The target is an HxlR family transcriptional regulator from Bacteroidota, possibly just one domain of it, and the binder is a nanobody.

Target sequence: MNKGEDFIEIQAVLDAFEIIGGKWKFPILYSLCKGKKRFKELEADLQGVSSRALSNALKDLEINGLVSRAAFPTVPVKVEYSLTEYGYELEPVIESIRTWGKQHRKRIFRQP

Starting nanobody: QVQLQESGGGLVQAGGSLRLSCAASGRTSSLFAMGWFRQAPGKEREFVTAILVSSGLTNYADSVKGRFTISRDNAKNTAYLQMNSLKPEDTAVYYCAGVDKNLFDGDVEYIYWGQGTQVTVSS

Computed backbone of the complex, before any changes:
């Protein structure tokens, strides 16, 4: 019986969701796959996100090494967000979620 | 939260050099950038140079490129402005300024300011 192995596999999934779960983290990662963005550009891409929610999600992604924050010492100091190399490793996962989500929407909205 | 104290200003002949210091105290771990602005009599305060605390990336106003150098001693939380080849038009009050990294929303303004130090360059 591989009960311990099944628990370890479920724990791995739970650990992943602790890092990338929530409403906004995958949409942020998807937007940044297209290139580096300023905060206001991310707000525009993610219609409906509050500045506080976006800031908190970006902070979490940066702490976990998925997003980097670059600054330039201009007036004011300019800040840009981009995916790290580790963040780009999630691209296949992001694409899979997007593909499944599109198929799920077709199923829901084709109901009589 | 962060206090900035300038030193090193004074009177110098044209072509001479001065080194300004800006010591940061208080919650200095929150500093994101340090820089220098200057204000001549009857003119608006203008940007001179800045340095990012973490990366050391610098930026200079065109009027001072090649003559001024900003540096930072991380252990002392002190920024330095080496001013070489000084000209009478460099005469101004020089202000140290700082940016707090606890602001995560987009571009970040300079919110910490010193009292200023006078630099006078005579002909």
């Amino acid at each position: 019986m591989n009960k311990g192995e099944d628990f370890i596999e479920i724990q791995a999934v739970l650990d992943a969701f602790e890092i990338i779960g929530g409403k906004w983290k995958f949409p942020i990662l998807y937007s940044l796959c297209k290139g580096k963005k300023r905060f206001k550009e991310l707000e525009a891409d993610l219609q409906g996100v509050s500045s506080r929610a976006l800031s908190n999600a970006l902070k979490d992604l940066e702490i976990n090494g998925l997003v980097s924050r670059a600054a330039f010492p201009t007036v004011p100091v300019k800040v840009e967000y981009s995916l790290t190399e580790y963040g780009y490793e999630l691209e296949p996962v992001i694409e899979s979620i997007r593909t499944w989500g599109k198929q799920h929407r077709k199923r829901i909205f084709r109901q009589p | 939260q962060v206090q900035l104290q300038e030193s090193g200003g004074g009177l110098v002949q044209a072509g001479g050099s001065l080194r300004l210091s800006c010591a940061a105290s208080g919650r200095t771990s929150s500093l994101f950038a340090m820089g220098w602005f200057r204000q001549a009599p009857g003119k608006e305060r203008e940007f001179v140079t800045a340095i990012l605390v973490s990366s050391g990336l610098t930026n200079y106003a065109d009027s001072v490129k090649g003559r001024f150098t900003i540096s930072r001693d991380n252990a002392k939380n002190t920024a330095y402005l080496q001013m070489n080849s000084l000209k009478p038009e460099d005469t101004a009050v020089y202000y140290c300024a700082g940016v707090d990294k606890n602001l995560f929303d987009g571009d970040v303004e300079y919110i910490y300011w010193g009292q200023g130090t006078q630099v006078t360059v005579s002909s």

Residues are numbered sequentially along each chain, not by an antibody scheme. Every structure and binding outcome here comes from computation, not measurement.

The starting design sits around the target's P73–V77 loop and its flanking strands. The nanobody's CDR2 residues L52, L57 and N59 gather at target P73, framework residues F37 and F47 cover target V75, and F32 in CDR1 rests on target A71 and V77. CDR3 runs along the site, with F104 against target K59 and R69, D107 in a salt bridge with target R38, and V108 paired backbone to backbone with target V77.

Each candidate mutates the nanobody and is compared with the parent, the best design so far.

What does L52E do in CDR2? Result: it is predicted to impair binding. The leucine packs against target A71, F72 and P73, while the glutamate variant has no reliable pose. A charge probably sits poorly on this nonpolar patch.

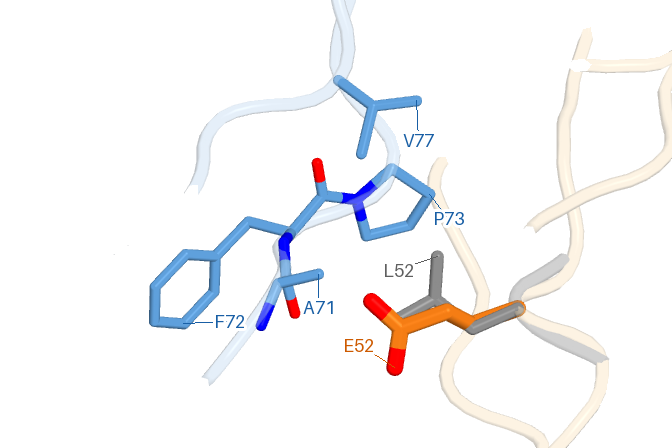
L52E laid onto the parent's pose near target A71, F72, P73 and V77, with the old side chain gray, the new one orange and target residues blue. Only one of the repeated predictions is pictured each time, with dashes for its possible hydrogen bonds; a bond that most other predictions lack is treated as absent in the text.

How does E109L fare in CDR3? Result: the candidate ranks lower. The glutamate lies against target P76, and although leucine might seem a natural partner for proline, the variant cannot be placed with confidence. The contacts do not explain why.

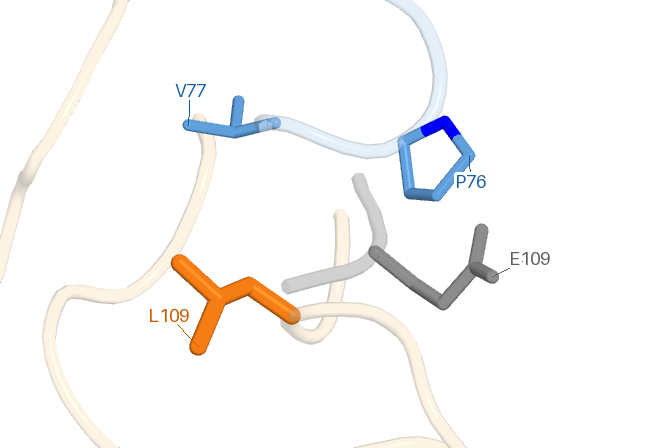
E109L laid onto the parent's pose beside target P76 and V77.

What about G106P+E109R, both in CDR3? Result: predicted binding is weaker. G106 only grazes target F39 and V79, E109 meets target P76, and no convincing pose emerges once they change. Proline restricts the backbone and arginine reverses a charge, so either could be responsible.

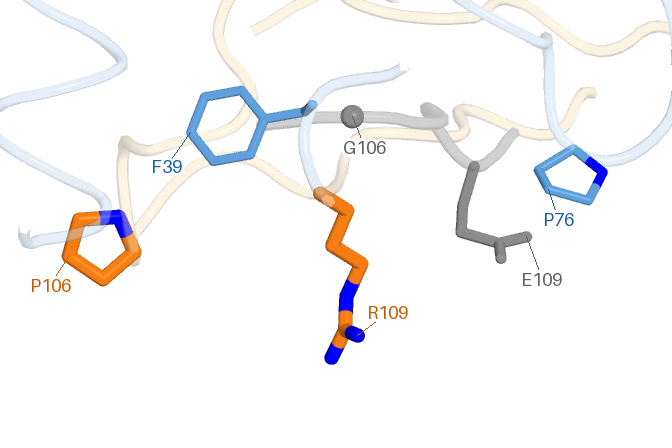
G106P+E109R laid onto the parent's pose near target F39 and P76.

How does the CDR3 pair L103G+Y110R compare? Result: it is disfavored by the calculation. In the parent, the L103 backbone hydrogen-bonds to target R69, while Y110 packs on target V75 and V77 and bonds to the backbone of target T74. The variant's placement is uncertain, and this candidate cannot separate the two mutations.

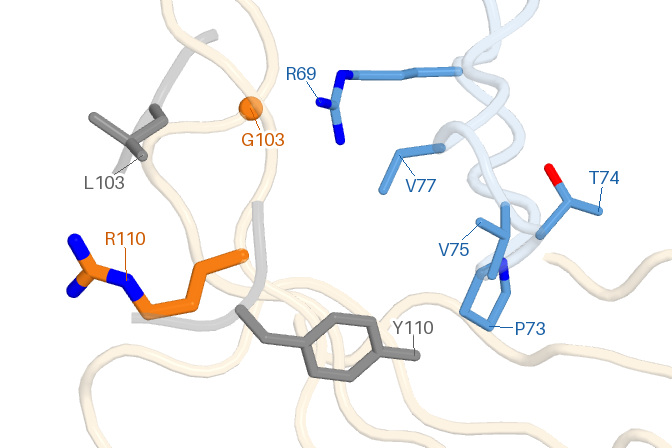
L103G+Y110R with target R69, P73, T74, V75 and V77.

And Y110R alone? Result: it is predicted to be harmful, again without a dependable pose. Arginine can donate hydrogen bonds, but it likely covers the two target valines less well than an aromatic ring. The effect of L103G remains unknown.

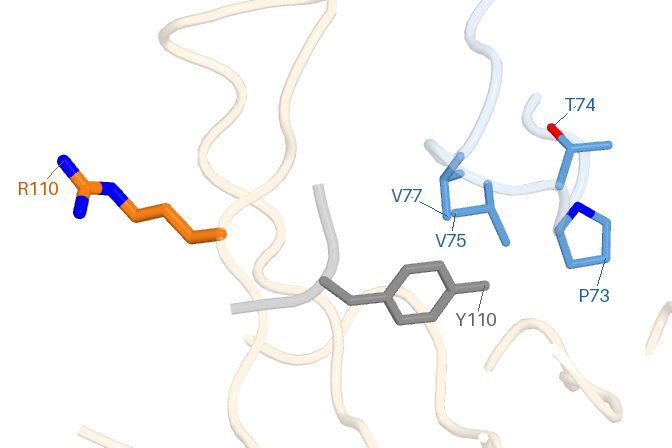
Y110R laid onto the parent's pose by target P73, T74, V75 and V77.

What happens with L52F? Result: this candidate ranks lower and has no well-defined pose. Phenylalanine keeps the position hydrophobic, so its broad, rigid ring may simply not fit where leucine meets target A71, F72 and P73.

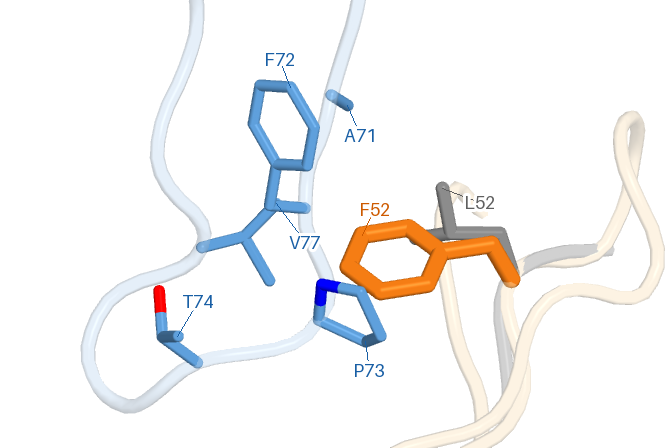
L52F laid onto the parent's pose near target A71, F72 and P73.

Where does V108I+E109Y land? Result: the pair is predicted to impair binding. These CDR3 neighbors supply the backbone pairing with target V77 and the packing on target P76, and the variant finds no trustworthy pose. Every candidate altering E109 so far has ranked lower, but isoleucine could contribute here too.

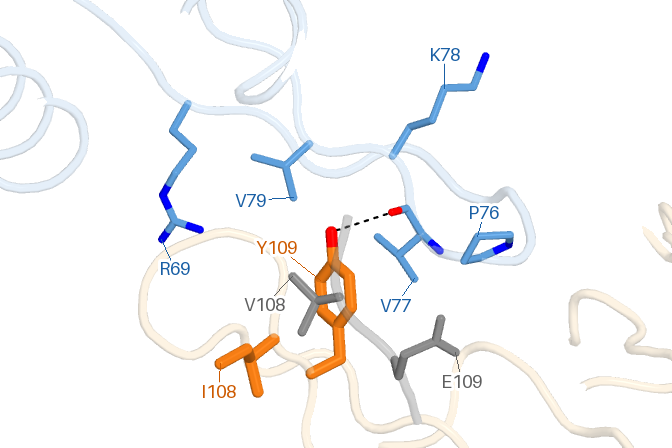
V108I+E109Y with target R69, P76, V77, K78 and V79.

What is the effect of F32W in CDR1? Result: predicted binding is weaker, and the pose is unresolved. The phenylalanine rests on target A71 and V77, where the larger indole may lack room.

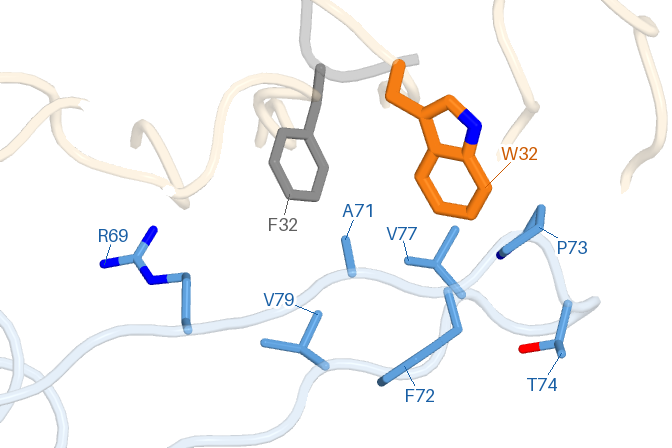
F32W near target R69, A71, V77 and V79.

How about L52W? Result: it is disfavored by the calculation, with no reliable placement. As with phenylalanine, an aromatic side chain seems too bulky for the spot leucine fills beside target A71, F72 and P73.

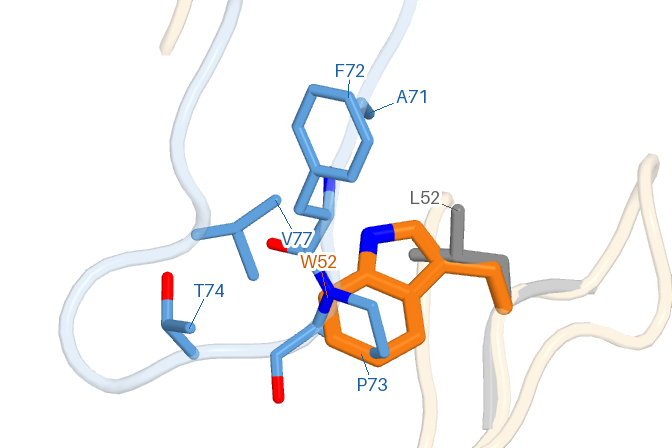
L52W laid onto the parent's pose near target A71, F72 and P73.

What does V108L do on its own? Result: it is predicted to improve binding, and this candidate becomes the parent. The backbone hydrogen bond with target V77 remains, and the longer side chain now reaches target V79. The gain plausibly comes from adding nonpolar contact without disturbing the pairing.

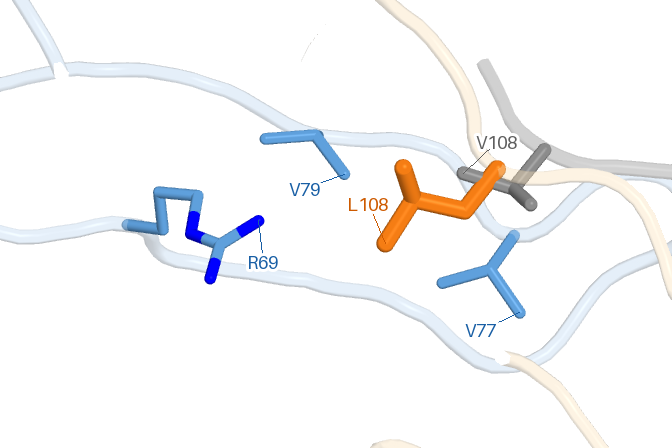
V108L with target R69, V77 and V79.

How does G106D fare? Result: it ranks higher and is carried forward. Glycine hardly meets the target, whereas aspartate packs against target R38, F39 and K40 and hydrogen-bonds to the backbones of the last two. Its own backbone bonds to target R38 and pairs with target V79.

A short acidic side chain is well suited to accepting backbone hydrogen bonds between two basic residues, which may explain the gain. Elsewhere, the nanobody's D105 backbone picks up a bond to target Y81, and its V99 leaves target V77.

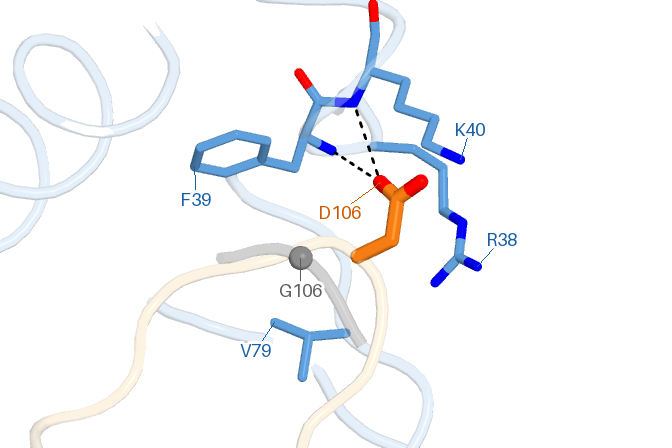
G106D with target R38, F39, K40 and V79.

What comes of L52I+F104Y, spanning CDR2 and CDR3? Result: predicted binding is stronger, and both mutations join the parent. By now F104 packs among target S55, L58, K59, E62, R69 and Y81. Tyrosine keeps all of that and adds hydrogen bonds to target E62 and R69, charged partners well suited to a hydroxyl.

Isoleucine regains target F72, which L52 no longer reaches in the parent, while the nanobody's F32 loses target V77. Neither mutation is tested alone, so the credit cannot be divided.

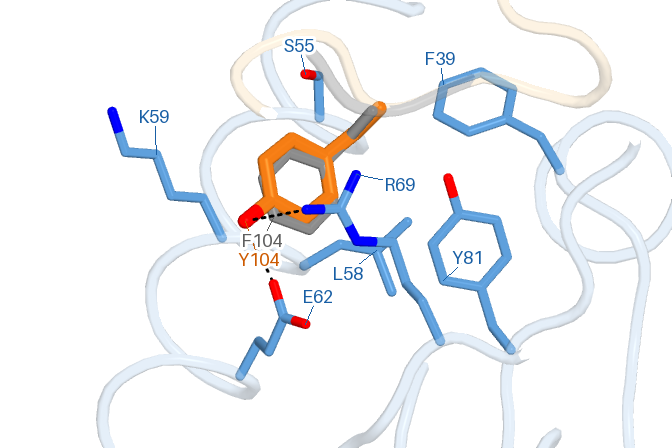
F104Y with target S55, L58, K59, E62, R69 and Y81.

What does Y104L do? Result: the candidate ranks far lower. The tyrosine's packing and hydrogen bonds disappear, leaving leucine just brushing target S55. The nanobody's L103 and D105 also lose their backbone bonds to target R69 and Y81.

New contacts, from F32 to target V77 and V79 and a salt bridge from D105 to target K40, do not compensate. The ring appears to anchor this whole stretch of CDR3.

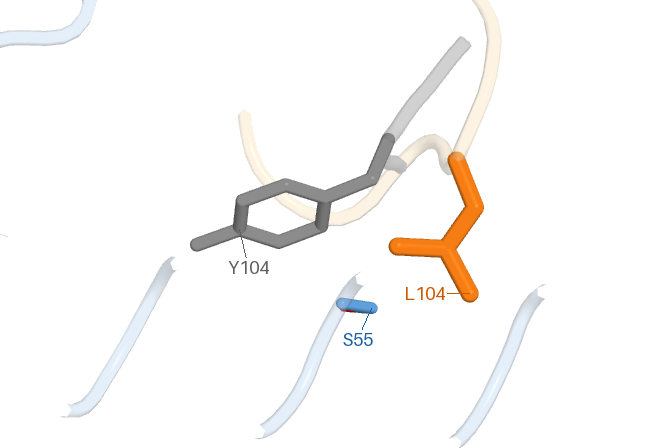
Y104L near target S55, with the old binder laid onto the new pose.

How does N102Q compare in CDR3? Result: it is predicted to be harmless but no help, so the parent stays. Either amide makes only glancing contact with target K59, and the return of nanobody V99 to target V77 brings no evident benefit.

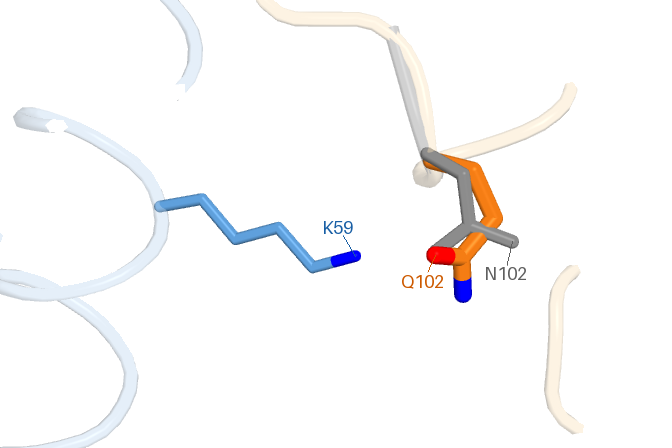
N102Q beside target K59.

What about I52M? Result: predicted binding is about the same, and isoleucine is kept. Methionine holds target A71 and P73 but trades target F72 for V77, which nanobody V99 also touches again. A flexible, nonpolar chain seems to fit where charge and rings did not.

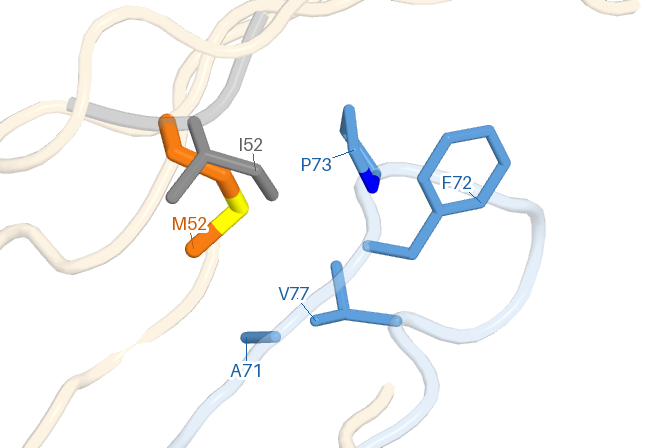
I52M with target A71, F72, P73 and V77.

Where does L57M+Y104Q land? Result: the pair is predicted to be harmful. In CDR2, methionine preserves leucine's packing on target F72 and P73. Glutamine gives up the tyrosine's contacts and lies against target S51 instead, and the backbone bonds from nanobody K101 and L103 to target R69, and from D105 to target Y81, vanish.

Nanobody F32 and V99 gain some packing around target V77. The resemblance to Y104L points to the missing ring, though L57M is not tested separately.

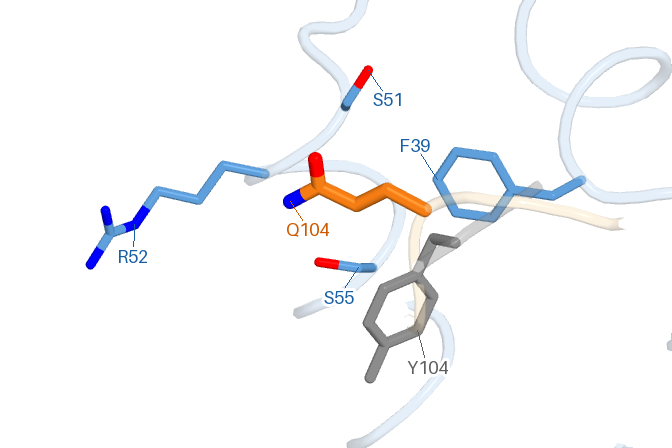
Y104Q near target F39, S51, R52 and S55, with the old binder laid onto the new pose.

What happens with L108R? Result: predicted binding is far weaker, with no credible pose. Leucine pairs with target V77 and packs on target V79. Arginine would bring a long, positive side chain to that nonpolar spot, close to target R69, which is a likely mismatch.

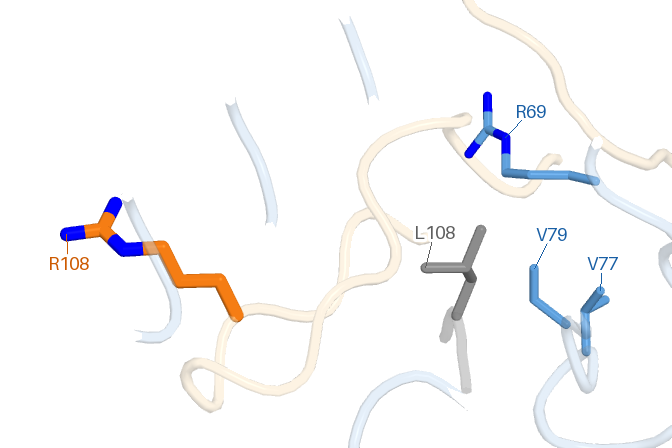
L108R laid onto the parent's pose near target R69, V77 and V79.

What is the effect of Y110P? Result: it is disfavored by the calculation. Proline makes no consistent contact, forfeiting the bond to target T74 and the packing on target V75 and V77. Nanobody I52 gains target V77, while L57 loses target F72. Together with Y110R, this suggests that the tyrosine's ring and hydrogen bond are hard to replace.

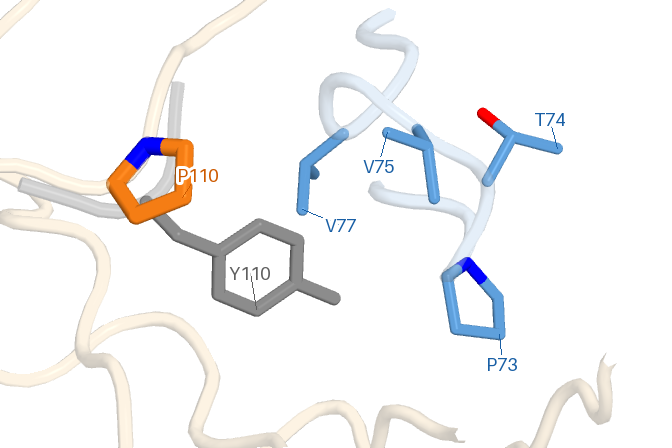
Y110P with target P73, T74, V75 and V77.

How does L57F fare? Result: it ranks about level with the parent and is not adopted. Leucine packs on target F72 and P73, whereas phenylalanine only skims target A71 and P73. Nanobody I52 also loses target F72, and F32 regains target V77. The even outcome suggests that position 57 contributes modestly.

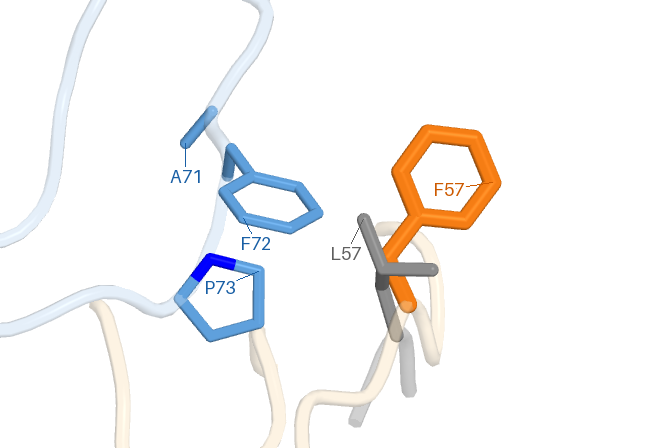
L57F with target A71, F72 and P73.

The best design overall is L52I+F104Y+G106D+V108L. It ranks far above the start in predicted binding, although its modelled interface is only moderately confident.

Final nanobody: QVQLQESGGGLVQAGGSLRLSCAASGRTSSLFAMGWFRQAPGKEREFVTAIIVSSGLTNYADSVKGRFTISRDNAKNTAYLQMNSLKPEDTAVYYCAGVDKNLYDDDLEYIYWGQGTQVTVSS

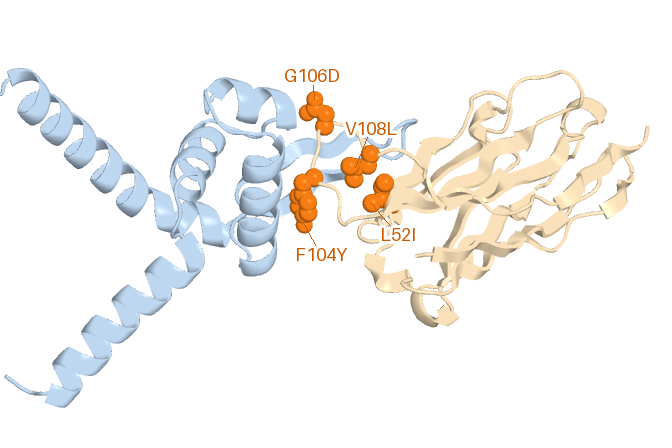
The whole final complex, with the target pale blue, the nanobody pale orange and the side chains that differ from the start as orange spheres.

For this target, the predictions favor an interface carried mainly by CDR3. They favor tyrosine at nanobody position 104, to pack against the target's helix and bond to its E62 and R69. Aspartate suits 106, where it meets the backbone of target F39 and K40 and, in the final model, forms a salt bridge with K40 alongside that of D107 with target R38. Leucine suits 108, against target V79, and tyrosine suits 110, over target V75 and V77. In CDR2, position 52 calls for a nonpolar, nonaromatic side chain such as isoleucine or methionine.

The calculations argue against glutamate or aromatic rings at 52, tryptophan at 32, arginine at 108, and losing either CDR3 tyrosine discussed above. They also favor keeping E109, for reasons the contacts leave unclear. Positions 57 and 102 look more forgiving, on the few substitutions tried.